# Fitting a nanobody to a bacterial alpha/beta hydrolase

This site on a bacterial alpha/beta hydrolase poses a mixed chemical problem. An exposed strand offers backbone hydrogen bonds, while a neighbouring helix presents greasy side chains close to charged ones. A binder has to accommodate both.

The target sequence: MNGGSIPYLSNITIPTLDLYGTEDIDPVLTTVNQRQAASSHNTRYSQKQIKGDHFFNDQNELLTQTVGDWLK

The starting nanobody: QVQLQESGGGLVQPGGSLRLSCAASGLTSSNVLMGWFRQAPGKEREFVAMILWSSGSTDYADSVKGRFTISRDNGKNTVYLQMDSLKPEDTAVYYCAALPLRRGSLILTVDGYSWGQGTQVTVSS

Structure prediction before any mutation:
Amino acid sequence: MNGGSIPYLSNITIPTLDLYGTEDIDPVLTTVNQRQAASSHNTRYSQKQIKGDHFFNDQNELLTQTVGDWLK
Amino acid sequence: QVQLQESGGGLVQPGGSLRLSCAASGLTSSNVLMGWFRQAPGKEREFVAMILWSSGSTDYADSVKGRFTISRDNGKNTVYLQMDSLKPEDTAVYYCAALPLRRGSLILTVDGYSWGQGTQVTVSS
């Protein structure tokens, strides 16, 4: 799943937020460093971990504020 | 495709109020961040407010906190921006925006937004 995003990330330079949860699924958690490395060319890439599962259940305010902070 | 139509802009005196509306069509999921951005002449488009459609959770730019309120009407697929205590520096074209959130991965990019055509707000004595 998120290992499939690595070719995409390596080819973009637009502002990008890679947001994942502390209780995310294994394909997300095991590829954190690979996604960061694939994005090393993109100075507008941000990778951020927040509390939550893969769908951010029960974290609606934190999700919204995190995206809002990225947009500011 | 998602289509957004803004309305409610106009000319208002400082201290006045306006309510903007954004009617959305083509939304296939409630997993979407809806929001307002604005652009003054010669400046970059800037974030104003956003609402997570599914929950109603909100966030605001610091410059508008306490004066602007974003809200939604689930039955009409419409987002509102209530703007109170307007100042001349609020003068801008206001754009409605939609950012679909993908299930399974939250890689967000700026080209993922859908935009409305904009509505002019002018605050002038």

Numbering runs sequentially along each chain and follows no antibody scheme. All structures and binding outcomes here come from computational prediction, without measurement.

Initially, the nanobody's CDR3 loop pairs with the target strand, while its other loops and framework meet the helix. Each step changes the parent sequence, meaning the best design so far.

## Step 1: aspartate 59 to isoleucine

In CDR2, Asp59 forms a salt bridge with target Lys72 but lies near the like-charged target Asp69. The isoleucine variant is predicted to underperform the parent sequence and is dropped. Ile59 contacts target Thr64, Gln65 and Gly68, which probably cannot repay the lost salt bridge.

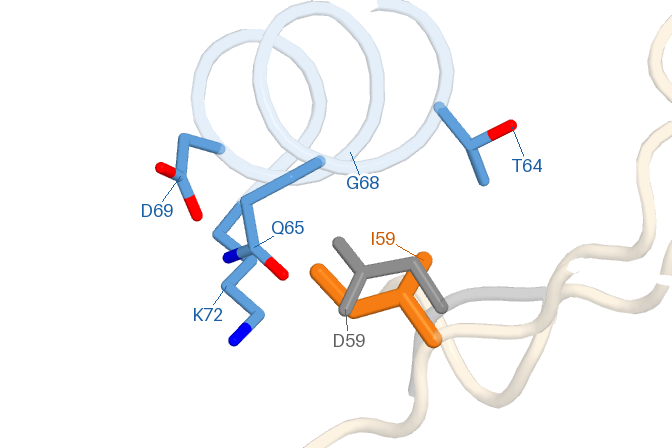
Aspartate 59 to isoleucine near target Asp69 and Lys72, with the old side chain gray, the new one orange and target residues blue. Throughout, dashed lines are the polar contacts of just the one model drawn; the description keeps to bonds found in a majority of the models.

## Step 2: threonine 58 to valine, aspartate 59 to isoleucine, isoleucine 107 to lysine

Thr58 grazes target Thr64, Asp59 pairs with target Lys72, and Ile107 in CDR3 rests against target Leu9 and Asp18. With these changes, predicted binding suffers, so none is kept. The variant cannot be placed reliably, leaving no contacts to interpret, although Ile59 is already unfavorable alone.

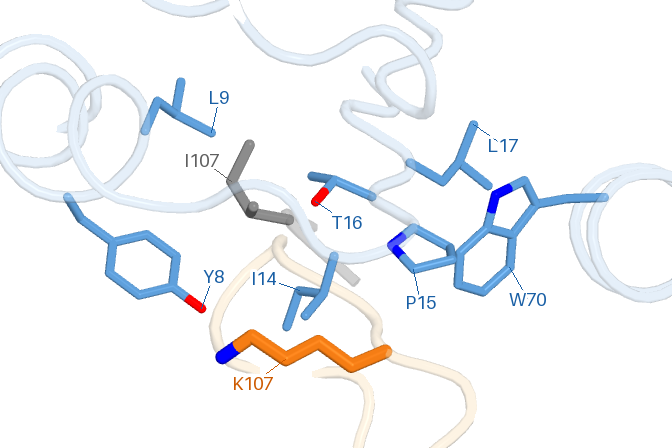
Isoleucine 107 to lysine, laid onto the earlier design's pose, near target Tyr8, Leu9 and Thr16.

## Step 3: threonine 109 to leucine, valine 110 to glycine, aspartate 111 to tyrosine

These CDR3 residues all touch target Ile14. Thr109 also meets target Tyr8 and Thr16, and Val110 pairs with the backbone of target Pro15. The prediction: essentially no change in binding, so the parent sequence stays.

Gly110 makes little contact, but Leu109 pairs with target Leu17 and Tyr111 reaches target Tyr8 and Ile12. The loop seems to slide along the strand, trading contacts evenly.

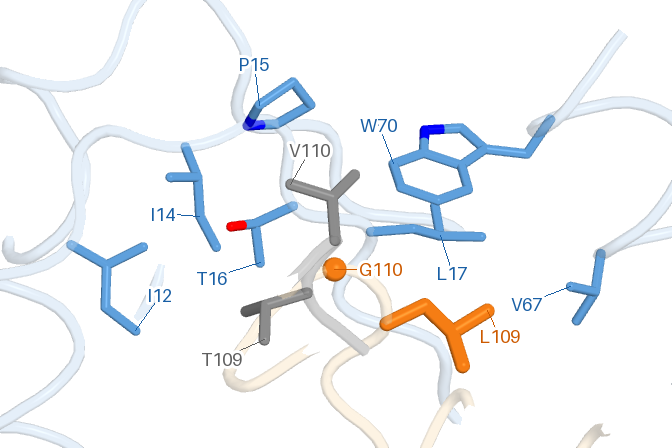
Threonine 109 to leucine and valine 110 to glycine near target Pro15, Leu17 and Trp70.

## Step 4: glycine 104 to arginine, leucine 106 to lysine

In CDR3, Gly104's backbone hydrogen-bonds to target His54. Leu106 pairs with the backbone of target Leu19 and lies against that residue and target Phe56. In this variant the modelled hold on the target is stronger, and both changes carry forward.

Those contacts survive, plausibly because lysine's long hydrocarbon stem can stand in for leucine. The binder's Arg103 adds a backbone hydrogen bond to target His54, which may help, but neither change can be credited alone.

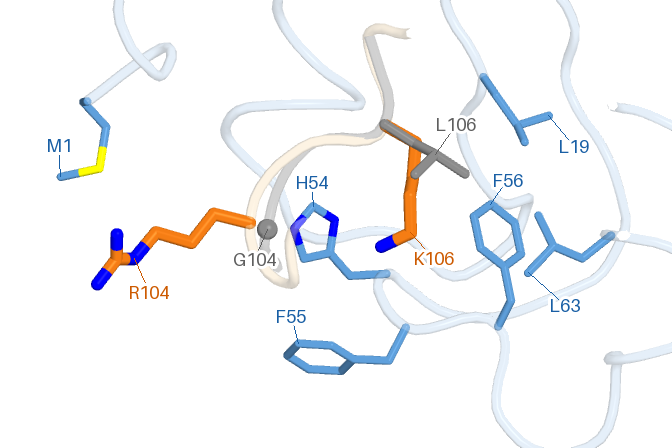
Glycine 104 to arginine and leucine 106 to lysine near target Leu19, His54 and Phe56.

## Step 5: threonine 109 to tyrosine

Thr109 sits against target Tyr8, Ile14 and Thr16. Predicted affinity for the tyrosine variant goes up, making it the parent sequence.

Tyr109 hydrogen-bonds to target Ser5 and contacts target Leu9, Thr16 and Asp18. A broad ring with a polar tip probably suits this mixed surface. The pose also shifts: the binder's Leu108 replaces Lys106 opposite target Leu19, and Val110 pairs with target Leu17.

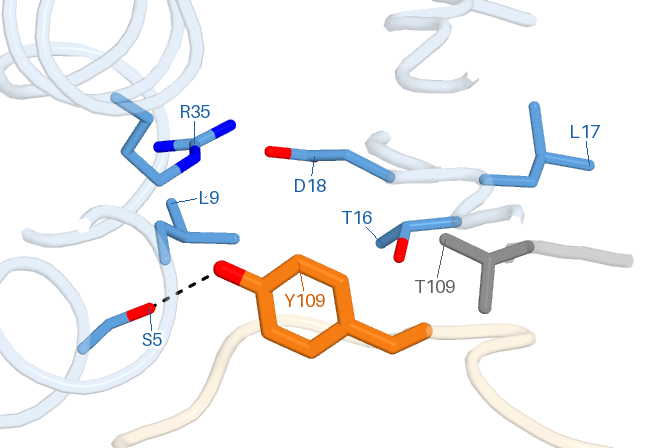
Threonine 109 to tyrosine near target Ser5, Leu9 and Asp18, with the old binder laid onto the new pose.

## Step 6: aspartate 111 to proline

Asp111 now hydrogen-bonds to target Tyr8 and touches target Thr16. The proline variant is predicted to fall far short of the parent sequence and is discarded. Pro111 only brushes target Ile14 and Pro15, and Tyr109 loses its bond to target Ser5. Proline's rigid backbone probably disturbs the loop's alignment.

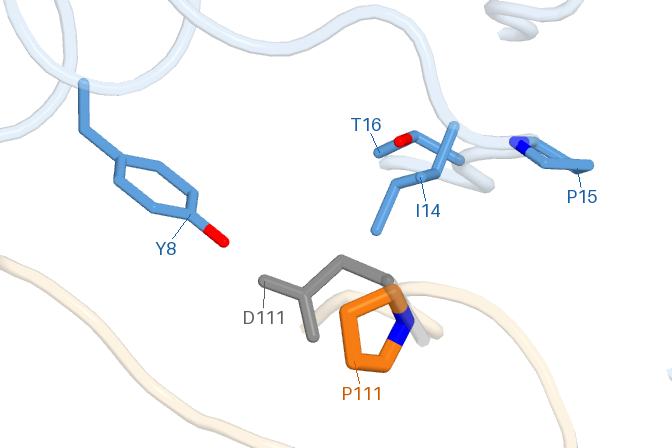
Aspartate 111 to proline near target Tyr8, Ile14 and Pro15.

## Step 7: leucine 52 to histidine, serine 55 to glycine

Both CDR2 residues touch target Asn60. Here computed binding is largely unaffected, and the parent sequence stays. His52 keeps the contact, Gly55 nearly loses it, and the binder's Ser57 gains hydrogen bonds to target Asn60 and Thr64. This polar edge appears tolerant.

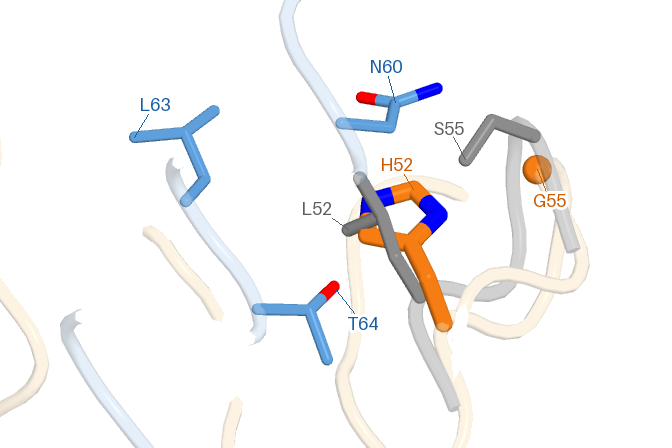
Leucine 52 to histidine and serine 55 to glycine near target Asn60 and Thr64.

## Step 8: leucine 33 to threonine, leucine 99 to isoleucine

Leu33 in CDR1 covers target Thr64 and Val67, while Leu99 in CDR3 meets target Leu71. The predicted result: a far worse binder, which is set aside. Ile99 retains its contact, but Thr33 scarcely reaches the helix. Lost hydrophobic cover is a plausible cause, though the changes are not tested separately.

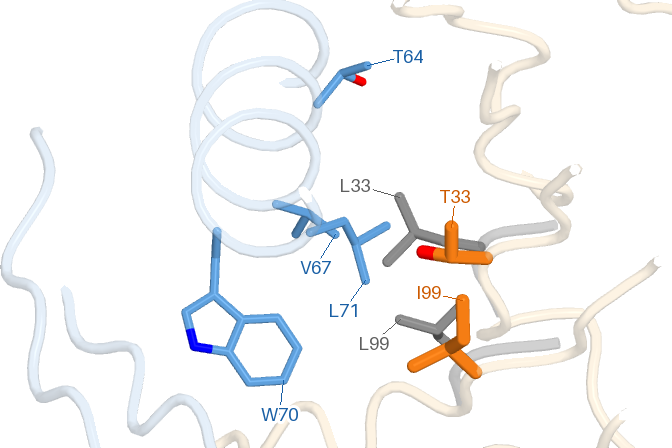
Leucine 33 to threonine and leucine 99 to isoleucine near target Val67 and Leu71.

## Step 9: arginine 104 to phenylalanine, valine 110 to phenylalanine

Arg104 lies against target Tyr8, and Val110 pairs with target Leu17 while touching target Trp70. This variant's modelled hold is much weaker, so neither change stays. In a shifted pose, Phe104 finds no lasting partner, and Phe110 moves to target Pro15 and Leu71 without the backbone pairing. Its ring may be too bulky for valine's place.

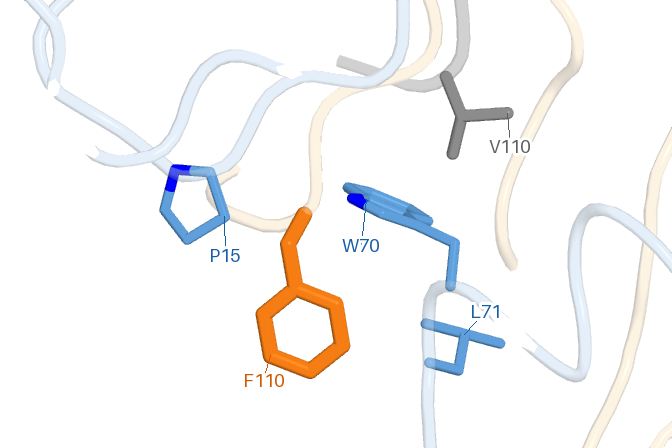
Valine 110 to phenylalanine near target Pro15, Trp70 and Leu71, with the old binder laid onto the new pose.

## Step 10: isoleucine 107 to proline, valine 110 to tyrosine

Ile107 touches target Arg35, and Val110 sits by target Leu17 and Trp70. Predicted affinity goes down sharply, and the variant is dropped. The pose shifts, with Pro107 meeting target Asp18 and Tyr110 pairing with target Pro15. A constrained backbone, an oversized ring or both could be responsible.

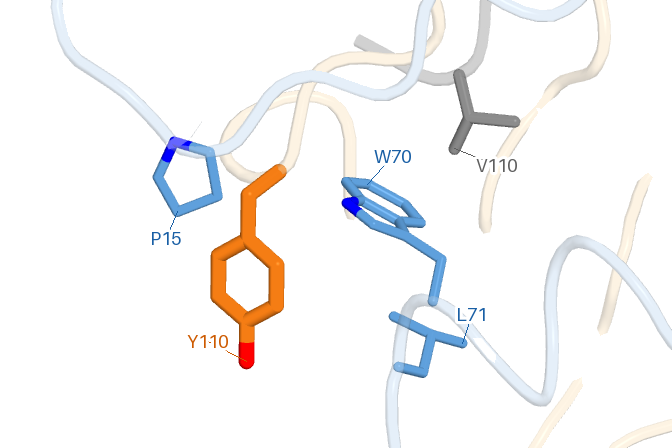
Valine 110 to tyrosine near target Pro15, Trp70 and Leu71, with the old binder laid onto the new pose.

## Step 11: leucine 101 to valine

Leu101 in CDR3 only skims target Leu19 and Leu63. The valine variant is expected to bind far less well than the parent sequence, which stays. Val101 has no consistent target contact, but so small a loss does not explain so large an effect.

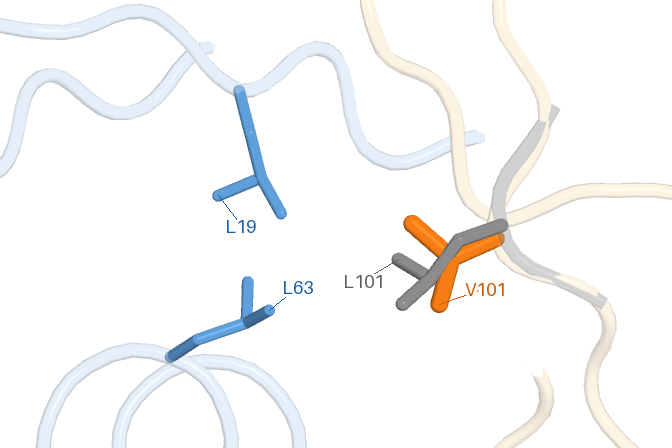
Leucine 101 to valine near target Leu19 and Leu63.

## Step 12: leucine 108 to alanine, tyrosine 109 to arginine

Leu108 contacts target Leu19 and Phe56, and Tyr109 spans target Ser5, Leu9, Thr16 and Asp18. Predicted binding suffers badly, and both changes are discarded. Ala108 moves to target Leu17 and Trp70, while Arg109 meets target Tyr8, Ile12 and Ile14. Trading a leucine and a ring for a methyl group and a charge probably covers these greasy surfaces poorly.

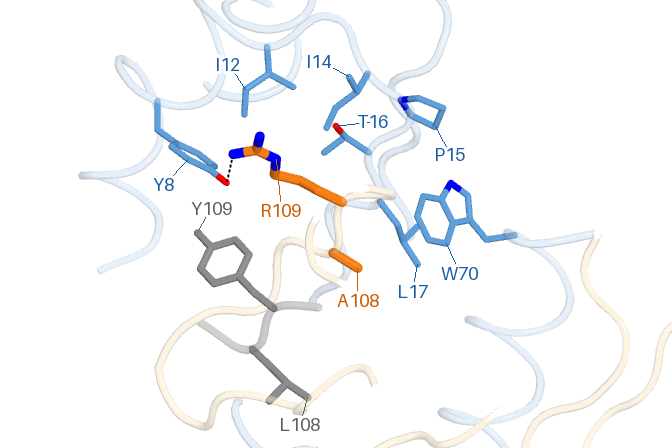
Leucine 108 to alanine and tyrosine 109 to arginine near target Tyr8, Leu17 and Trp70, with the old binder laid onto the new pose.

## Step 13: arginine 102 to serine, valine 110 to isoleucine, tyrosine 113 to leucine

Within CDR3, Arg102 has no regular target partner, Val110 meets target Leu17 and Trp70, and Tyr113 touches target Pro15 and Trp70. The prediction: a better binder, which becomes the parent sequence.

Ser102 stays clear of the target, and Leu113 just grazes target Leu71. Ile110 pairs with target Pro15 and nestles against target Ile14 and Trp70, as the loop returns to its original alignment. Isoleucine may fill this spot well, but the gain belongs to the changes together.

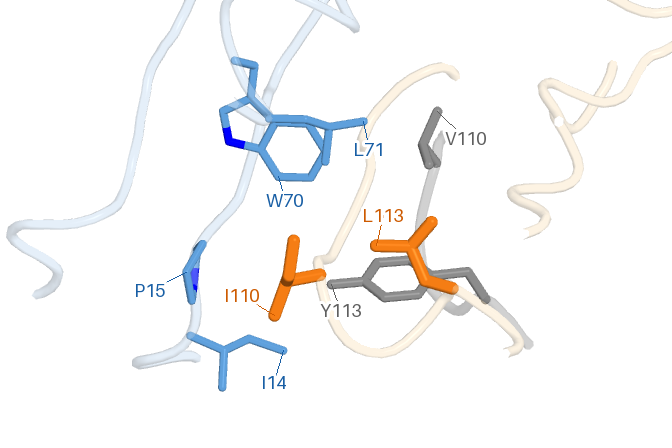
Valine 110 to isoleucine and tyrosine 113 to leucine near target Ile14, Pro15 and Trp70, with the old binder laid onto the new pose.

## Step 14: leucine 108 to methionine, isoleucine 110 to tryptophan, aspartate 111 to tryptophan

Leu108 now contacts target Leu17, Val67 and Trp70. Ile110 meets target Ile14, Pro15 and Trp70, and Asp111 touches target Ile14. The variant's computed hold is far weaker, so it is dropped.

Met108 and Trp111 preserve the earlier contacts, whereas Trp110 exchanges target Ile14 and Trp70 for Leu71. Excess bulk at 110 is a suspect, though it is not isolated.

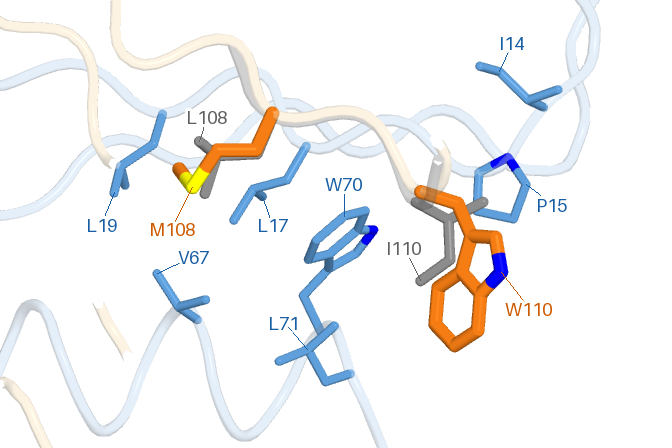
Leucine 108 to methionine and isoleucine 110 to tryptophan near target Pro15, Leu17 and Trp70.

## Step 15: serine 57 to threonine, threonine 58 to isoleucine, leucine 108 to histidine

In CDR2, Ser57 touches target Asn60 and Glu61, and Thr58 brushes target Thr64. Leu108 occupies the patch formed by target Leu17, Val67 and Trp70. Predicted affinity falls steeply, and nothing carries forward.

Thr57 moves toward target Thr64, Ile58 remains peripheral, and His108 keeps its backbone pairing but loses target Val67. A polar ring may suit this greasy patch poorly, although the CDR2 changes could contribute.

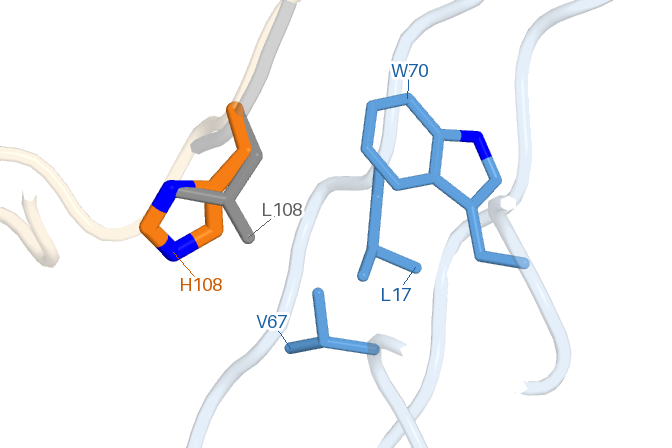
Leucine 108 to histidine near target Leu17, Val67 and Trp70.

## Step 16: leucine 108 to isoleucine

Leu108 pairs with target Leu17 and touches target Val67 and Trp70. The isoleucine variant is predicted to roughly match the parent sequence, which stays. Ile108 also loses target Val67 while keeping the rest, suggesting that hydrophobic character matters more than that particular contact.

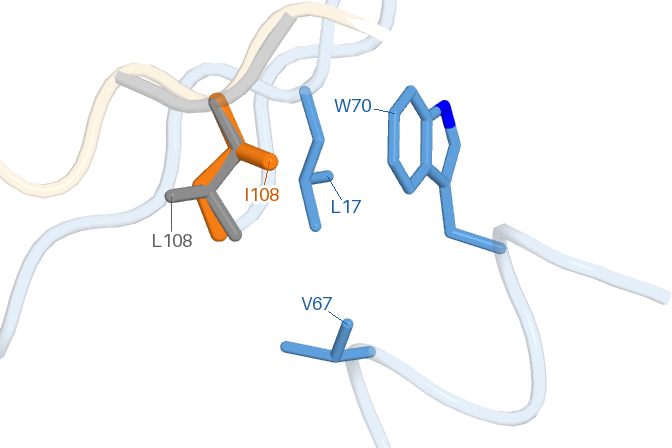
Leucine 108 to isoleucine near target Leu17, Val67 and Trp70.

## The resulting design

The best design comes from step 13: QVQLQESGGGLVQPGGSLRLSCAASGLTSSNVLMGWFRQAPGKEREFVAMILWSSGSTDYADSVKGRFTISRDNGKNTVYLQMDSLKPEDTAVYYCAALPLSRRSKILYIDGLSWGQGTQVTVSS

It carries Ser102, Arg104, Lys106, Tyr109, Ile110 and Leu113, all in CDR3. It is predicted to bind far better than the starting nanobody, with a confidently modelled interface.

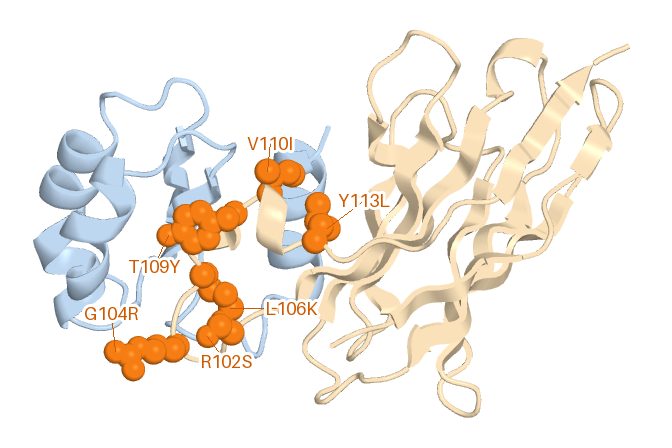
The final complex, with the target pale blue, the binder pale orange and side chains that differ from the start as orange spheres.

## What this target wants from a binder

The predictions favor a CDR3 whose residues 106, 108 and 110 pair with the backbone of target Leu19, Leu17 and Pro15. They favor medium-sized aliphatic side chains at 108 and 110, beside target Trp70, and tyrosine at 109, facing the target's Tyr8 helix. Arg104 and Lys106 are favored as a pair.

Against the other helix, the modelled interface relies on the binder's Leu33, Phe37, Phe47 and Met50 covering target Val67 and Leu71, and on Asp59 pairing with target Lys72. Binder positions 52 and 55 appear more forgiving.

The predictions argue against removing that salt bridge, shortening Leu101 or placing proline at 111. With less certainty, since these changes come in combinations, they also disfavor aromatic rings at 110, alanine or histidine at 108, proline at 107 and threonine at 33.